# Nanobody replacements at the surface of a nucleotidyltransferase domain

The surface covered by this nanobody spanned helices, strands and loops of a nucleotidyltransferase domain-containing protein from the Bacteroidota/Chlorobiota group, and mixed hydrophobic patches with charged side chains. All structures and effects on binding described here were computed, and none was measured in a laboratory.

Target sequence: MVKRHNRAILIAKKYIDHLRKNNIKVEKAYLYGSYANGRAHKDSDIDIVVVSSEFKGSRYDESVRLAKLRRPINLHISPLAYNPKDFTKQNLIPYEAMTNGIRIA

Starting nanobody: QVQLQESGGGLVQAGGSLRLSCAASGTIIRLSISGWYRQAPGKERELVASINRRGSTDYADSVKGRFTISRDNAKNTVYLQMNSLKPEDTAVYYCAVVSRLAGLGGLAAQYWGQGTQVTVSS

This is the structural model for those sequences.
Amino acid sequence: MVKRHNRAILIAKKYIDHLRKNNIKVEKAYLYGSYANGRAHKDSDIDIVVVSSEFKGSRYDESVRLAKLRRPINLHISPLAYNPKDFTKQNLIPYEAMTNGIRIA
Amino acid sequence: QVQLQESGGGLVQAGGSLRLSCAASGTIIRLSISGWYRQAPGKERELVASINRRGSTDYADSVKGRFTISRDNAKNTVYLQMNSLKPEDTAVYYCAVVSRLAGLGGLAAQYWGQGTQVTVSS
Repeated sequence: MVKRHNRAILIAKKYIDHLRKNNIKVEKAYLYGSYANGRAHKDSDIDIVVVSSEFKGSRYDESVRLAKLRRPINLHISPLAYNPKDFTKQNLIPYEAMTNGIRIA
Repeated sequence: QVQLQESGGGLVQAGGSLRLSCAASGTIIRLSISGWYRQAPGKERELVASINRRGSTDYADSVKGRFTISRDNAKNTVYLQMNSLKPEDTAVYYCAVVSRLAGLGGLAAQYWGQGTQVTVSS
């Protein structure tokens, strides 16, 4: 469990570095979900929220764009794109990330 | 896609109780974070209660001790038990759930219910 937790953090940070090398301005990022709350197994998704003012399209389209960038890092990464205006406690995933997640950028 | 079916709203006297239900269905559902929000006329929508995949719950201060969120994972249903209702609890209540999209690399998506009116008369 501790080893999976630490590994997920390292993978998530490597992914954020990769996003930045691909000209994505990452303003905040959080690990959330099963790796953040200790319920992960080896096939669990690595749930990452990425916050950037540059995400102006639909969350679906921006998240698919982020997901395409996971290939050289880890295929279990499940990224979600948020514009800061939507990264508030009025939305469940931002709420969970801020409350029970791990800030990784 | 995920479909949400809310039930249990209505008119109730102050001091009374209601139980809201939100049944999730669809292609593939793996509920993680779920919650109830409410919006009173002229106010912003606010979180009432949430429950995460671990089962950890959180509540707005105004409902703590009176409302209880719960989940039946076998039925993919989220509940809000509302006791000791006050006129100030009058609002449209919205169920929200997070589930993964099939065939999209496991991306999570949040879904909203249509809302159910709760009216508490004095």

Residues are numbered sequentially along each chain, without an antibody numbering scheme. In the starting model, the binder's Ile33, Tyr37, Ala96, Val98 and Gln110 gathered around target Leu92. Its CDR3 loop reached target Asp45 and Asp47 through Arg100, and the helix bearing target Tyr60 through Leu101 and Leu107. Each mutant was made from, and compared with, the best design up to that point, called the working design.

## 1. p.Arg53Glu

The p.Arg53Glu mutant looked, in prediction, like neither a better nor a worse binder than the starting design. Arg53 in CDR2 had no steady partner, and glutamate only grazed target Gly33, Ser34 and Asn37. Binder Arg54 no longer lay close to the like charge of target Arg39, without evident benefit. Position 53 was probably too peripheral for its charge to matter, and arginine was retained.

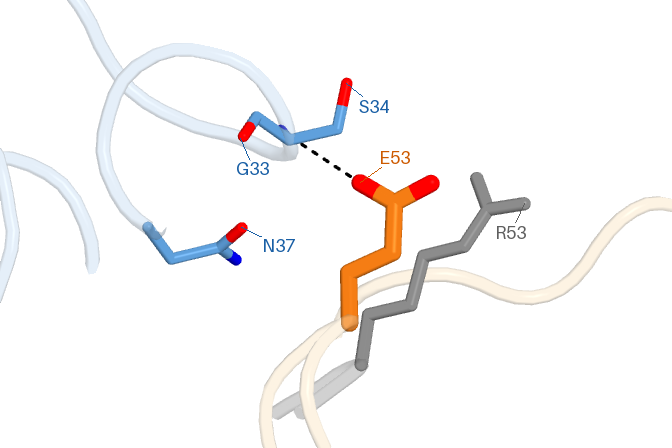
Binder p.Arg53Glu beside target Gly33, Ser34 and Asn37, with the old side chain in gray, the new one in orange and target residues in blue. Throughout, dashed lines are the polar contacts of just the one model drawn; the discussion ignores those that don't recur across predictions.

## 2. p.Asp58Met/p.Arg100Leu

With p.Asp58Met/p.Arg100Leu, predicted binding deteriorated sharply. In CDR2, methionine still lay against target Tyr95 but lacked the hydrogen bond made by Asp58. In CDR3, leucine found no steady partner, whereas Arg100 had formed salt bridges with target Asp45 and Asp47 and a hydrogen bond to Ser78. Binder Leu107 also left target Val64. Removing the positive charge from that acidic pair was a plausible cause, though the replacements were not tested separately. Neither was kept.

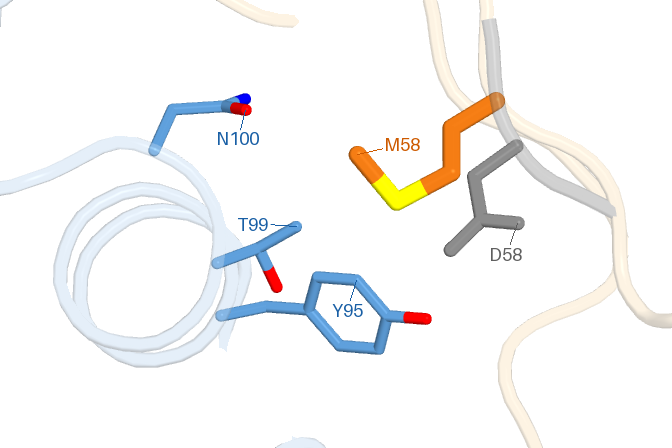
Binder p.Asp58Met with target Tyr95, Thr99 and Asn100.

## 3. p.Gly106Asp

The binder was altered by p.Gly106Asp, and its modelled grip loosened. Gly106 in CDR3 had only brushed target Ser78, while the aspartate's backbone hydrogen-bonded to it. Binder Arg54 also gained a bond to the backbone of target Asn37. These gains did not explain the decline. An acid near target Asp45, or the loss of glycine's flexibility, may have been costly. Glycine stayed.

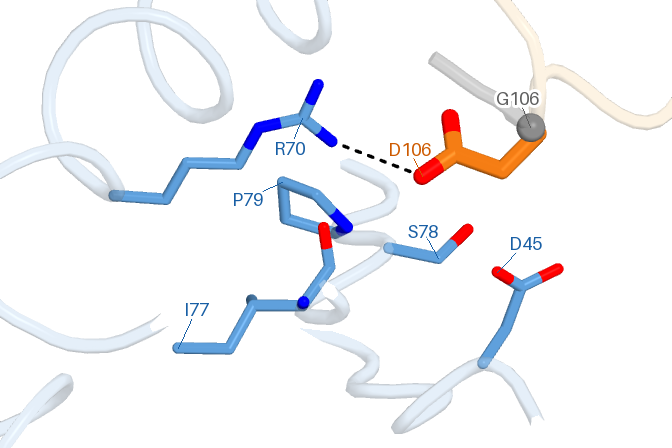
Binder p.Gly106Asp with target Asp45, Arg70, Ile77, Ser78 and Pro79.

## 4. p.Gly105Tyr

The p.Gly105Tyr mutant was expected to bind more tightly than the working design. Gly105 in CDR3 had made only glancing contact with target Asp45, Arg70 and Ser78. Tyrosine laid its ring against Val64 and Ala67 on a target helix, probably burying nonpolar surface that glycine could not cover. This mutant became the working design.

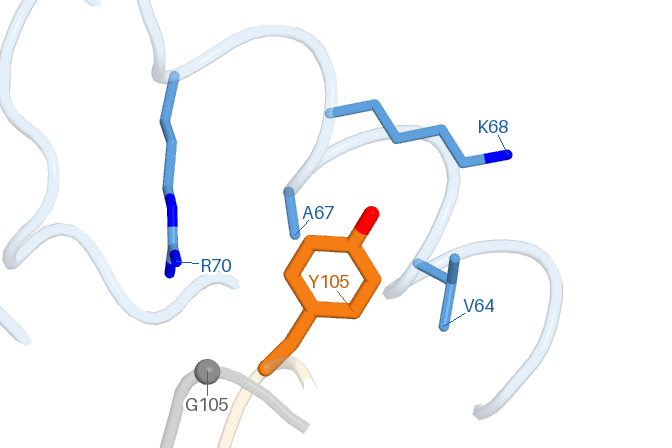
Binder p.Gly105Tyr with target Val64, Ala67, Lys68 and Arg70.

## 5. p.Arg30Ala/p.Asp58Gly

When p.Arg30Ala/p.Asp58Gly was made, computed binding stayed about level. Arg30 in CDR1, which had formed a salt bridge with target Asp45 at the start, only skimmed it in the working design, and alanine made no steady contact. Gly58 gave up the hydrogen bond and most of the contact with target Tyr95. Binder Gly106 gained a backbone bond to target Ser78, while framework bonds to target Lys89 and Gln90 and the contact of binder Ala96 with target Leu92 disappeared.

Asp58 thus seemed dispensable, which pointed toward the loss of Arg100 in mutant 2 without clearing the methionine. The working design was unchanged.

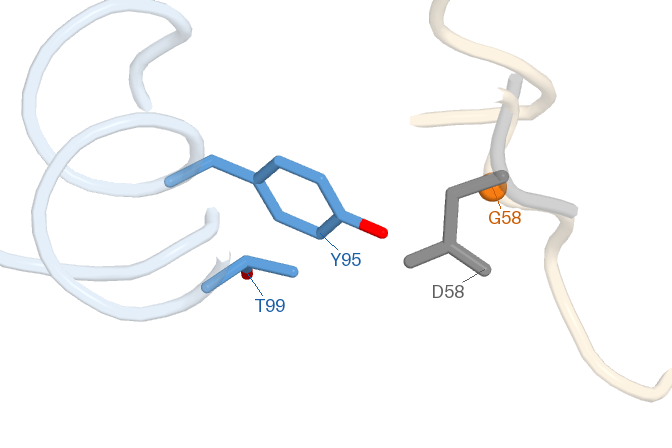
Binder p.Asp58Gly with target Tyr95 and Thr99.

## 6. p.Ala108Leu

The binder with p.Ala108Leu was predicted to bind about as avidly as the working design. Ala108 in CDR3 sat just within reach of target Tyr32, Leu80 and Ile93, and leucine made fuller contact with Tyr32. Binder Leu107 traded target Val64 for Pro79, and the Gly106 bond to target Ser78 appeared again. There was apparently room at position 108, but hydrophobic bulk earned nothing, and leucine was not adopted.

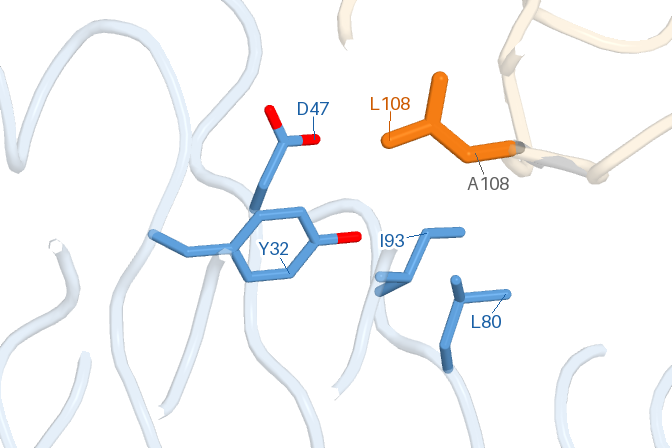
Binder p.Ala108Leu with target Tyr32, Asp47, Leu80 and Ile93.

## 7. p.Arg100Leu/p.Ala108Arg

The p.Arg100Leu/p.Ala108Arg mutant looked about equal to the working design in predicted binding. Leu100 again lost the salt bridges and the bond to target Ser78, but Arg108 took over the pairing with target Asp45 and Asp47. The backbones of binder Tyr105 and Gly106 also bonded to target Arg70 and Ser78, respectively. Set beside mutant 2, this suggested that the acidic pair needed a positive partner, which either CDR3 position could supply. The swap was not carried forward.

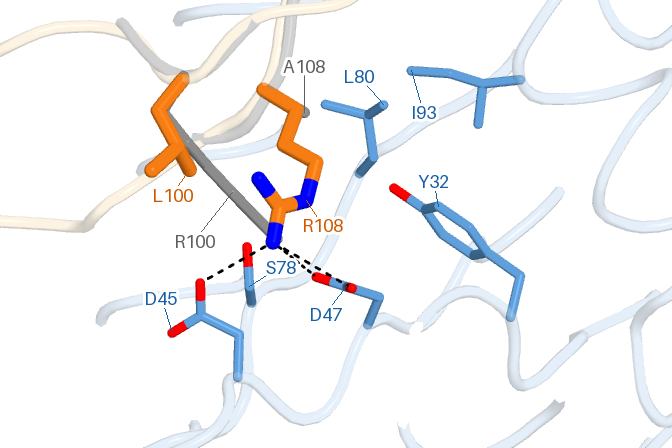
Binder p.Arg100Leu/p.Ala108Arg with target Tyr32, Asp45, Asp47 and Ser78.

## 8. p.Ala108Ser

With p.Ala108Ser, modelled binding held steady. Like alanine, serine only brushed target Leu80 and Ile93, and it did not reach Tyr32. Elsewhere, binder Asp58 lay less snugly against target Tyr95. The hydroxyl was probably too close to the backbone to find a partner, and the working design kept alanine.

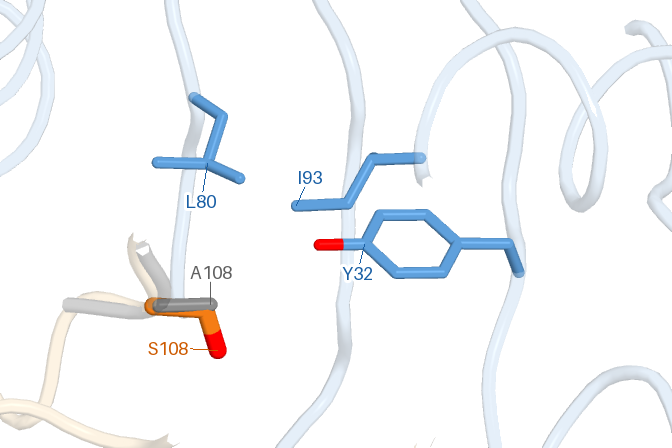
Binder p.Ala108Ser with target Tyr32, Leu80 and Ile93.

## 9. p.Arg54Thr

The binder was altered by p.Arg54Thr, which left its predicted grip much as it was. Arg54 in CDR2 had rested against target Arg39, and threonine touched both Arg39 and Asn37. Removing one of two neighboring positive charges can relieve repulsion, but any such penalty here seemed small. Arginine remained.

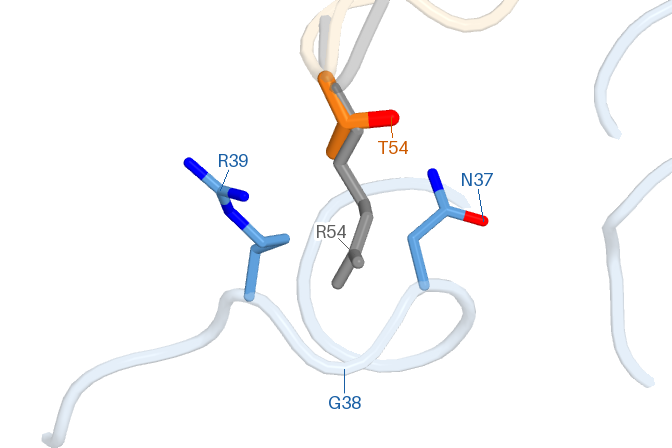
Binder p.Arg54Thr with target Asn37, Gly38 and Arg39.

## 10. p.Asn52Thr

The p.Asn52Thr mutant was computed to bind more tightly than the working design. Asn52 in CDR2 had hydrogen-bonded to target Glu96, whereas threonine had no steady target contact. Binder Gly106 gained its backbone bond to target Ser78, and binder Arg45 bonded to the backbone of target Gln90 in place of using its own backbone. Binder Tyr37 lost its bond to Gln90, and binder Ile33 left target Ile93.

The contacts did not clearly explain the gain, although the branched threonine may have changed how CDR2 settled. The replacement joined Tyr105 in the working design.

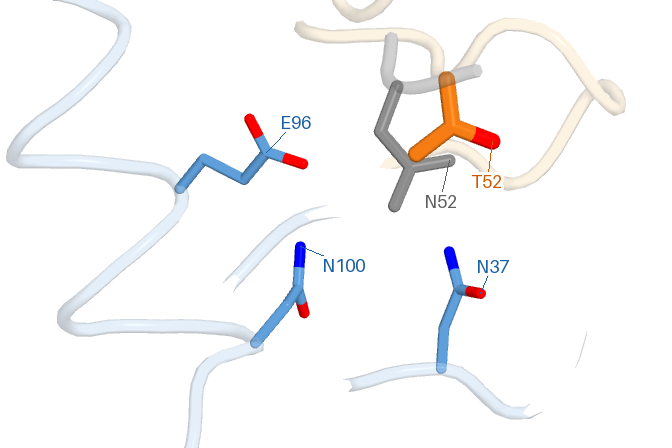
Binder p.Asn52Thr with target Asn37, Glu96 and Asn100.

## 11. p.Val98Ala

When p.Val98Ala was made, predicted binding fell steeply. Alanine at this CDR3 position still touched target Leu92 and Ile93, as valine had, but the whole nanobody shifted. Framework Tyr37 lost its hydrogen bond to the backbone of target Leu92, and framework Glu44 and Arg45 lost theirs to target Gln90. Valine's extra bulk probably seated the binder on this hydrophobic patch and kept those bonds aligned. Valine was retained.

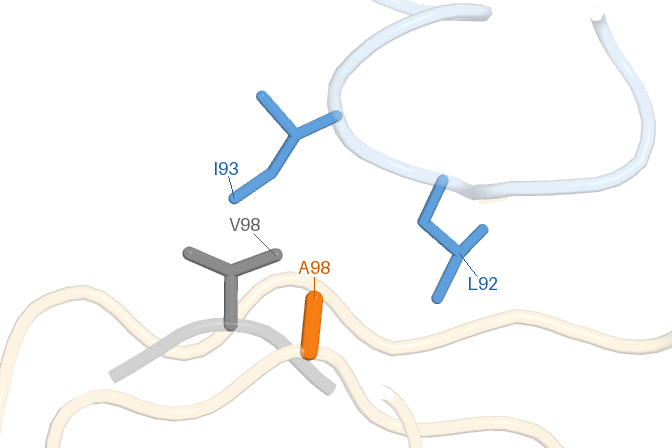
Binder p.Val98Ala with target Leu92 and Ile93.

## 12. p.Ile33Phe/p.Ala108Asn

The binder with p.Ile33Phe/p.Ala108Asn was expected to bind more avidly than the working design. In CDR1, phenylalanine kept isoleucine's contacts with target Leu92 and Glu96 and extended to target Tyr32 and Gly33. In CDR3, Asn108 hydrogen-bonded to the same Tyr32, which alanine had scarcely reached. Binder Ala96 also regained contact with target Leu92. Engaging Tyr32 may have helped, but neither replacement could be credited alone. Both entered the working design.

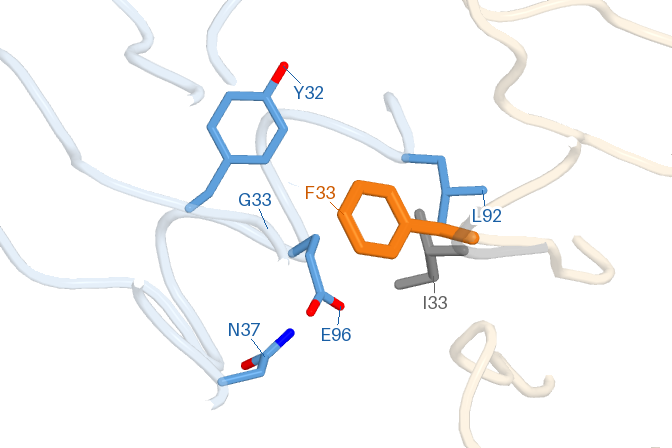
Binder p.Ile33Phe with target Tyr32, Gly33, Asn37, Leu92 and Glu96.

## 13. p.Ser34Tyr

The p.Ser34Tyr mutant looked like a far worse binder than the working design in the model. Ser34 in CDR1 had lightly touched target Leu92, and tyrosine made no steady target contact. Binder Tyr105 and Leu107 lost target Arg70 and Pro79, respectively, and binder Arg54 drew away from the charge of target Arg39. Such distant changes suggested that the large ring disturbed the nanobody's own loops. It was discarded.

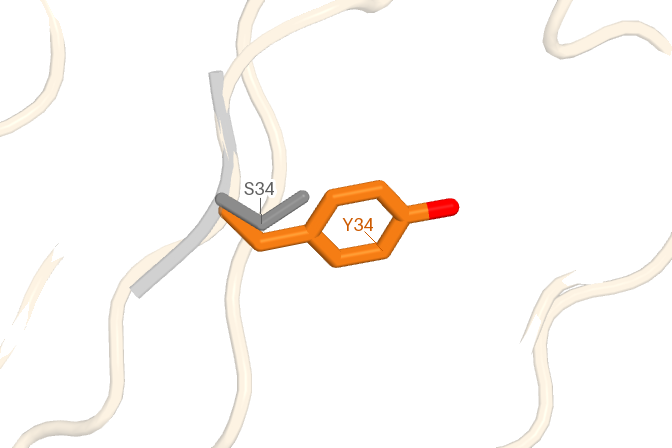
Binder p.Ser34Tyr, with the old binder laid onto the new pose and no target residue close enough to be drawn.

## 14. p.Arg54His/p.Ala96Tyr

With p.Arg54His/p.Ala96Tyr, computed binding deteriorated greatly. His54 stayed against target Arg39 without the like-charge pairing. Tyr96, at the base of CDR3, added target Asn91 to alanine's contact with Leu92, but binder Val98 lost Leu92 and binder Arg45 lost its bond to target Gln90. Binder Tyr105 moved from target Arg70 to Lys68, while binder Leu107 and Gln110 picked up target Val64 and Tyr82, respectively.

Since position 54 had tolerated threonine, crowding by Tyr96 was the likelier cause, though it was not isolated. Neither replacement was kept.

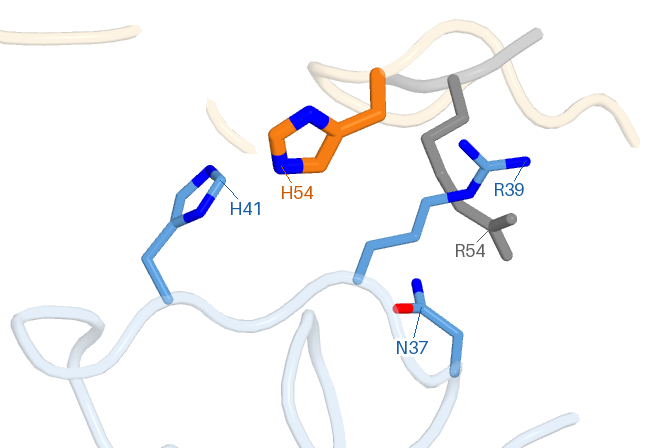
Binder p.Arg54His with target Asn37, Arg39 and His41.

## 15. p.Ser50Thr

The binder was altered by p.Ser50Thr, and its expected grip was essentially unchanged. Ser50 in CDR2 had grazed target Leu92 and Tyr95, and threonine sat more firmly against Tyr95. The added methyl group apparently fitted but buried too little to matter, so serine stayed.

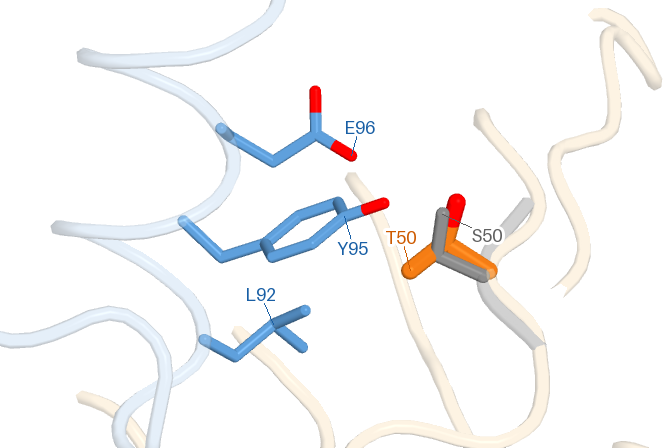
Binder p.Ser50Thr with target Leu92, Tyr95 and Glu96.

## 16. p.Phe33Val

The p.Phe33Val mutant was predicted to bind about as well as the working design. Valine kept target Leu92 and Glu96 but gave up the ring's contacts with target Tyr32 and Gly33. Those contacts therefore seemed optional, hinting that Asn108 had contributed more to mutant 12, although it was never tested alone. Phenylalanine was retained.

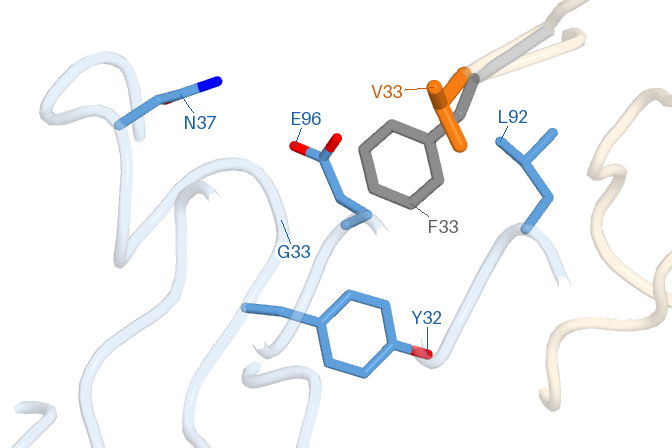
Binder p.Phe33Val with target Tyr32, Gly33, Asn37, Leu92 and Glu96.

## 17. p.Gly35Asn/p.Leu107Val

When p.Gly35Asn/p.Leu107Val was made, modelled binding dropped markedly. Asn35 in CDR1 pressed against target Leu92, which glycine had hardly met. Val107 in CDR3 kept target Tyr60 and Ser63 but fell short of Pro79. Binder Tyr105 again moved from target Arg70 to Lys68, and binder Gln110 gained a bond to the backbone of target Ile93. A polar amide crowding Leu92, the shorter side chain at 107, or both could have been responsible. The pair was dropped.

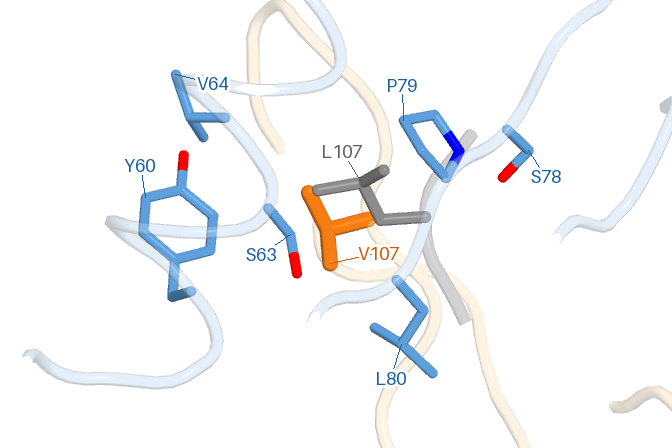
Binder p.Leu107Val with target Tyr60, Ser63, Val64 and Pro79.

## The final design

The best design overall was mutant 12, which carried p.Ile33Phe/p.Asn52Thr/p.Gly105Tyr/p.Ala108Asn. It was predicted to bind far better than the starting nanobody, and its interface was modelled with confidence.

Final sequence: QVQLQESGGGLVQAGGSLRLSCAASGTIIRLSFSGWYRQAPGKERELVASITRRGSTDYADSVKGRFTISRDNAKNTVYLQMNSLKPEDTAVYYCAVVSRLAGLYGLNAQYWGQGTQVTVSS

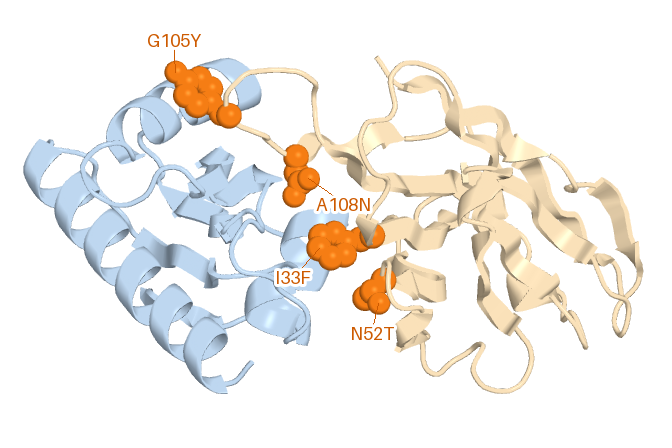
The whole final complex, with the target in pale blue, the binder in pale orange and the side chains that differ from the start as orange spheres.

## What the target wanted from a binder

The predictions favored a close hydrophobic fit around target Leu92 and Ile93, with valine at binder position 98 and framework Tyr37, Glu44 and Arg45 hydrogen-bonding to the target stretch from Lys89 to Leu92. They also favored an arginine facing target Asp45 and Asp47, supplied from position 100 or 108, and an aromatic ring at 105 over target Val64 and Ala67. With Arg100 in place, the preferred design used Asn108 to bond to target Tyr32, a hydrophobic residue at 33, Leu107 against target Tyr60, Ser63 and Pro79, and threonine at 52, whose benefit appeared indirect.

Binder positions 30, 50, 53, 54 and 58 tolerated at least one replacement without predicted gain or loss. The models argued against shrinking Val98, leaving the target's acidic pair without a positive partner, and placing aspartate at 106 or tyrosine at 34. Less certainly, because the evidence came from paired replacements, they favored keeping Gly35 and Ala96 small beside target Leu92 and leaving Leu107 at its full length.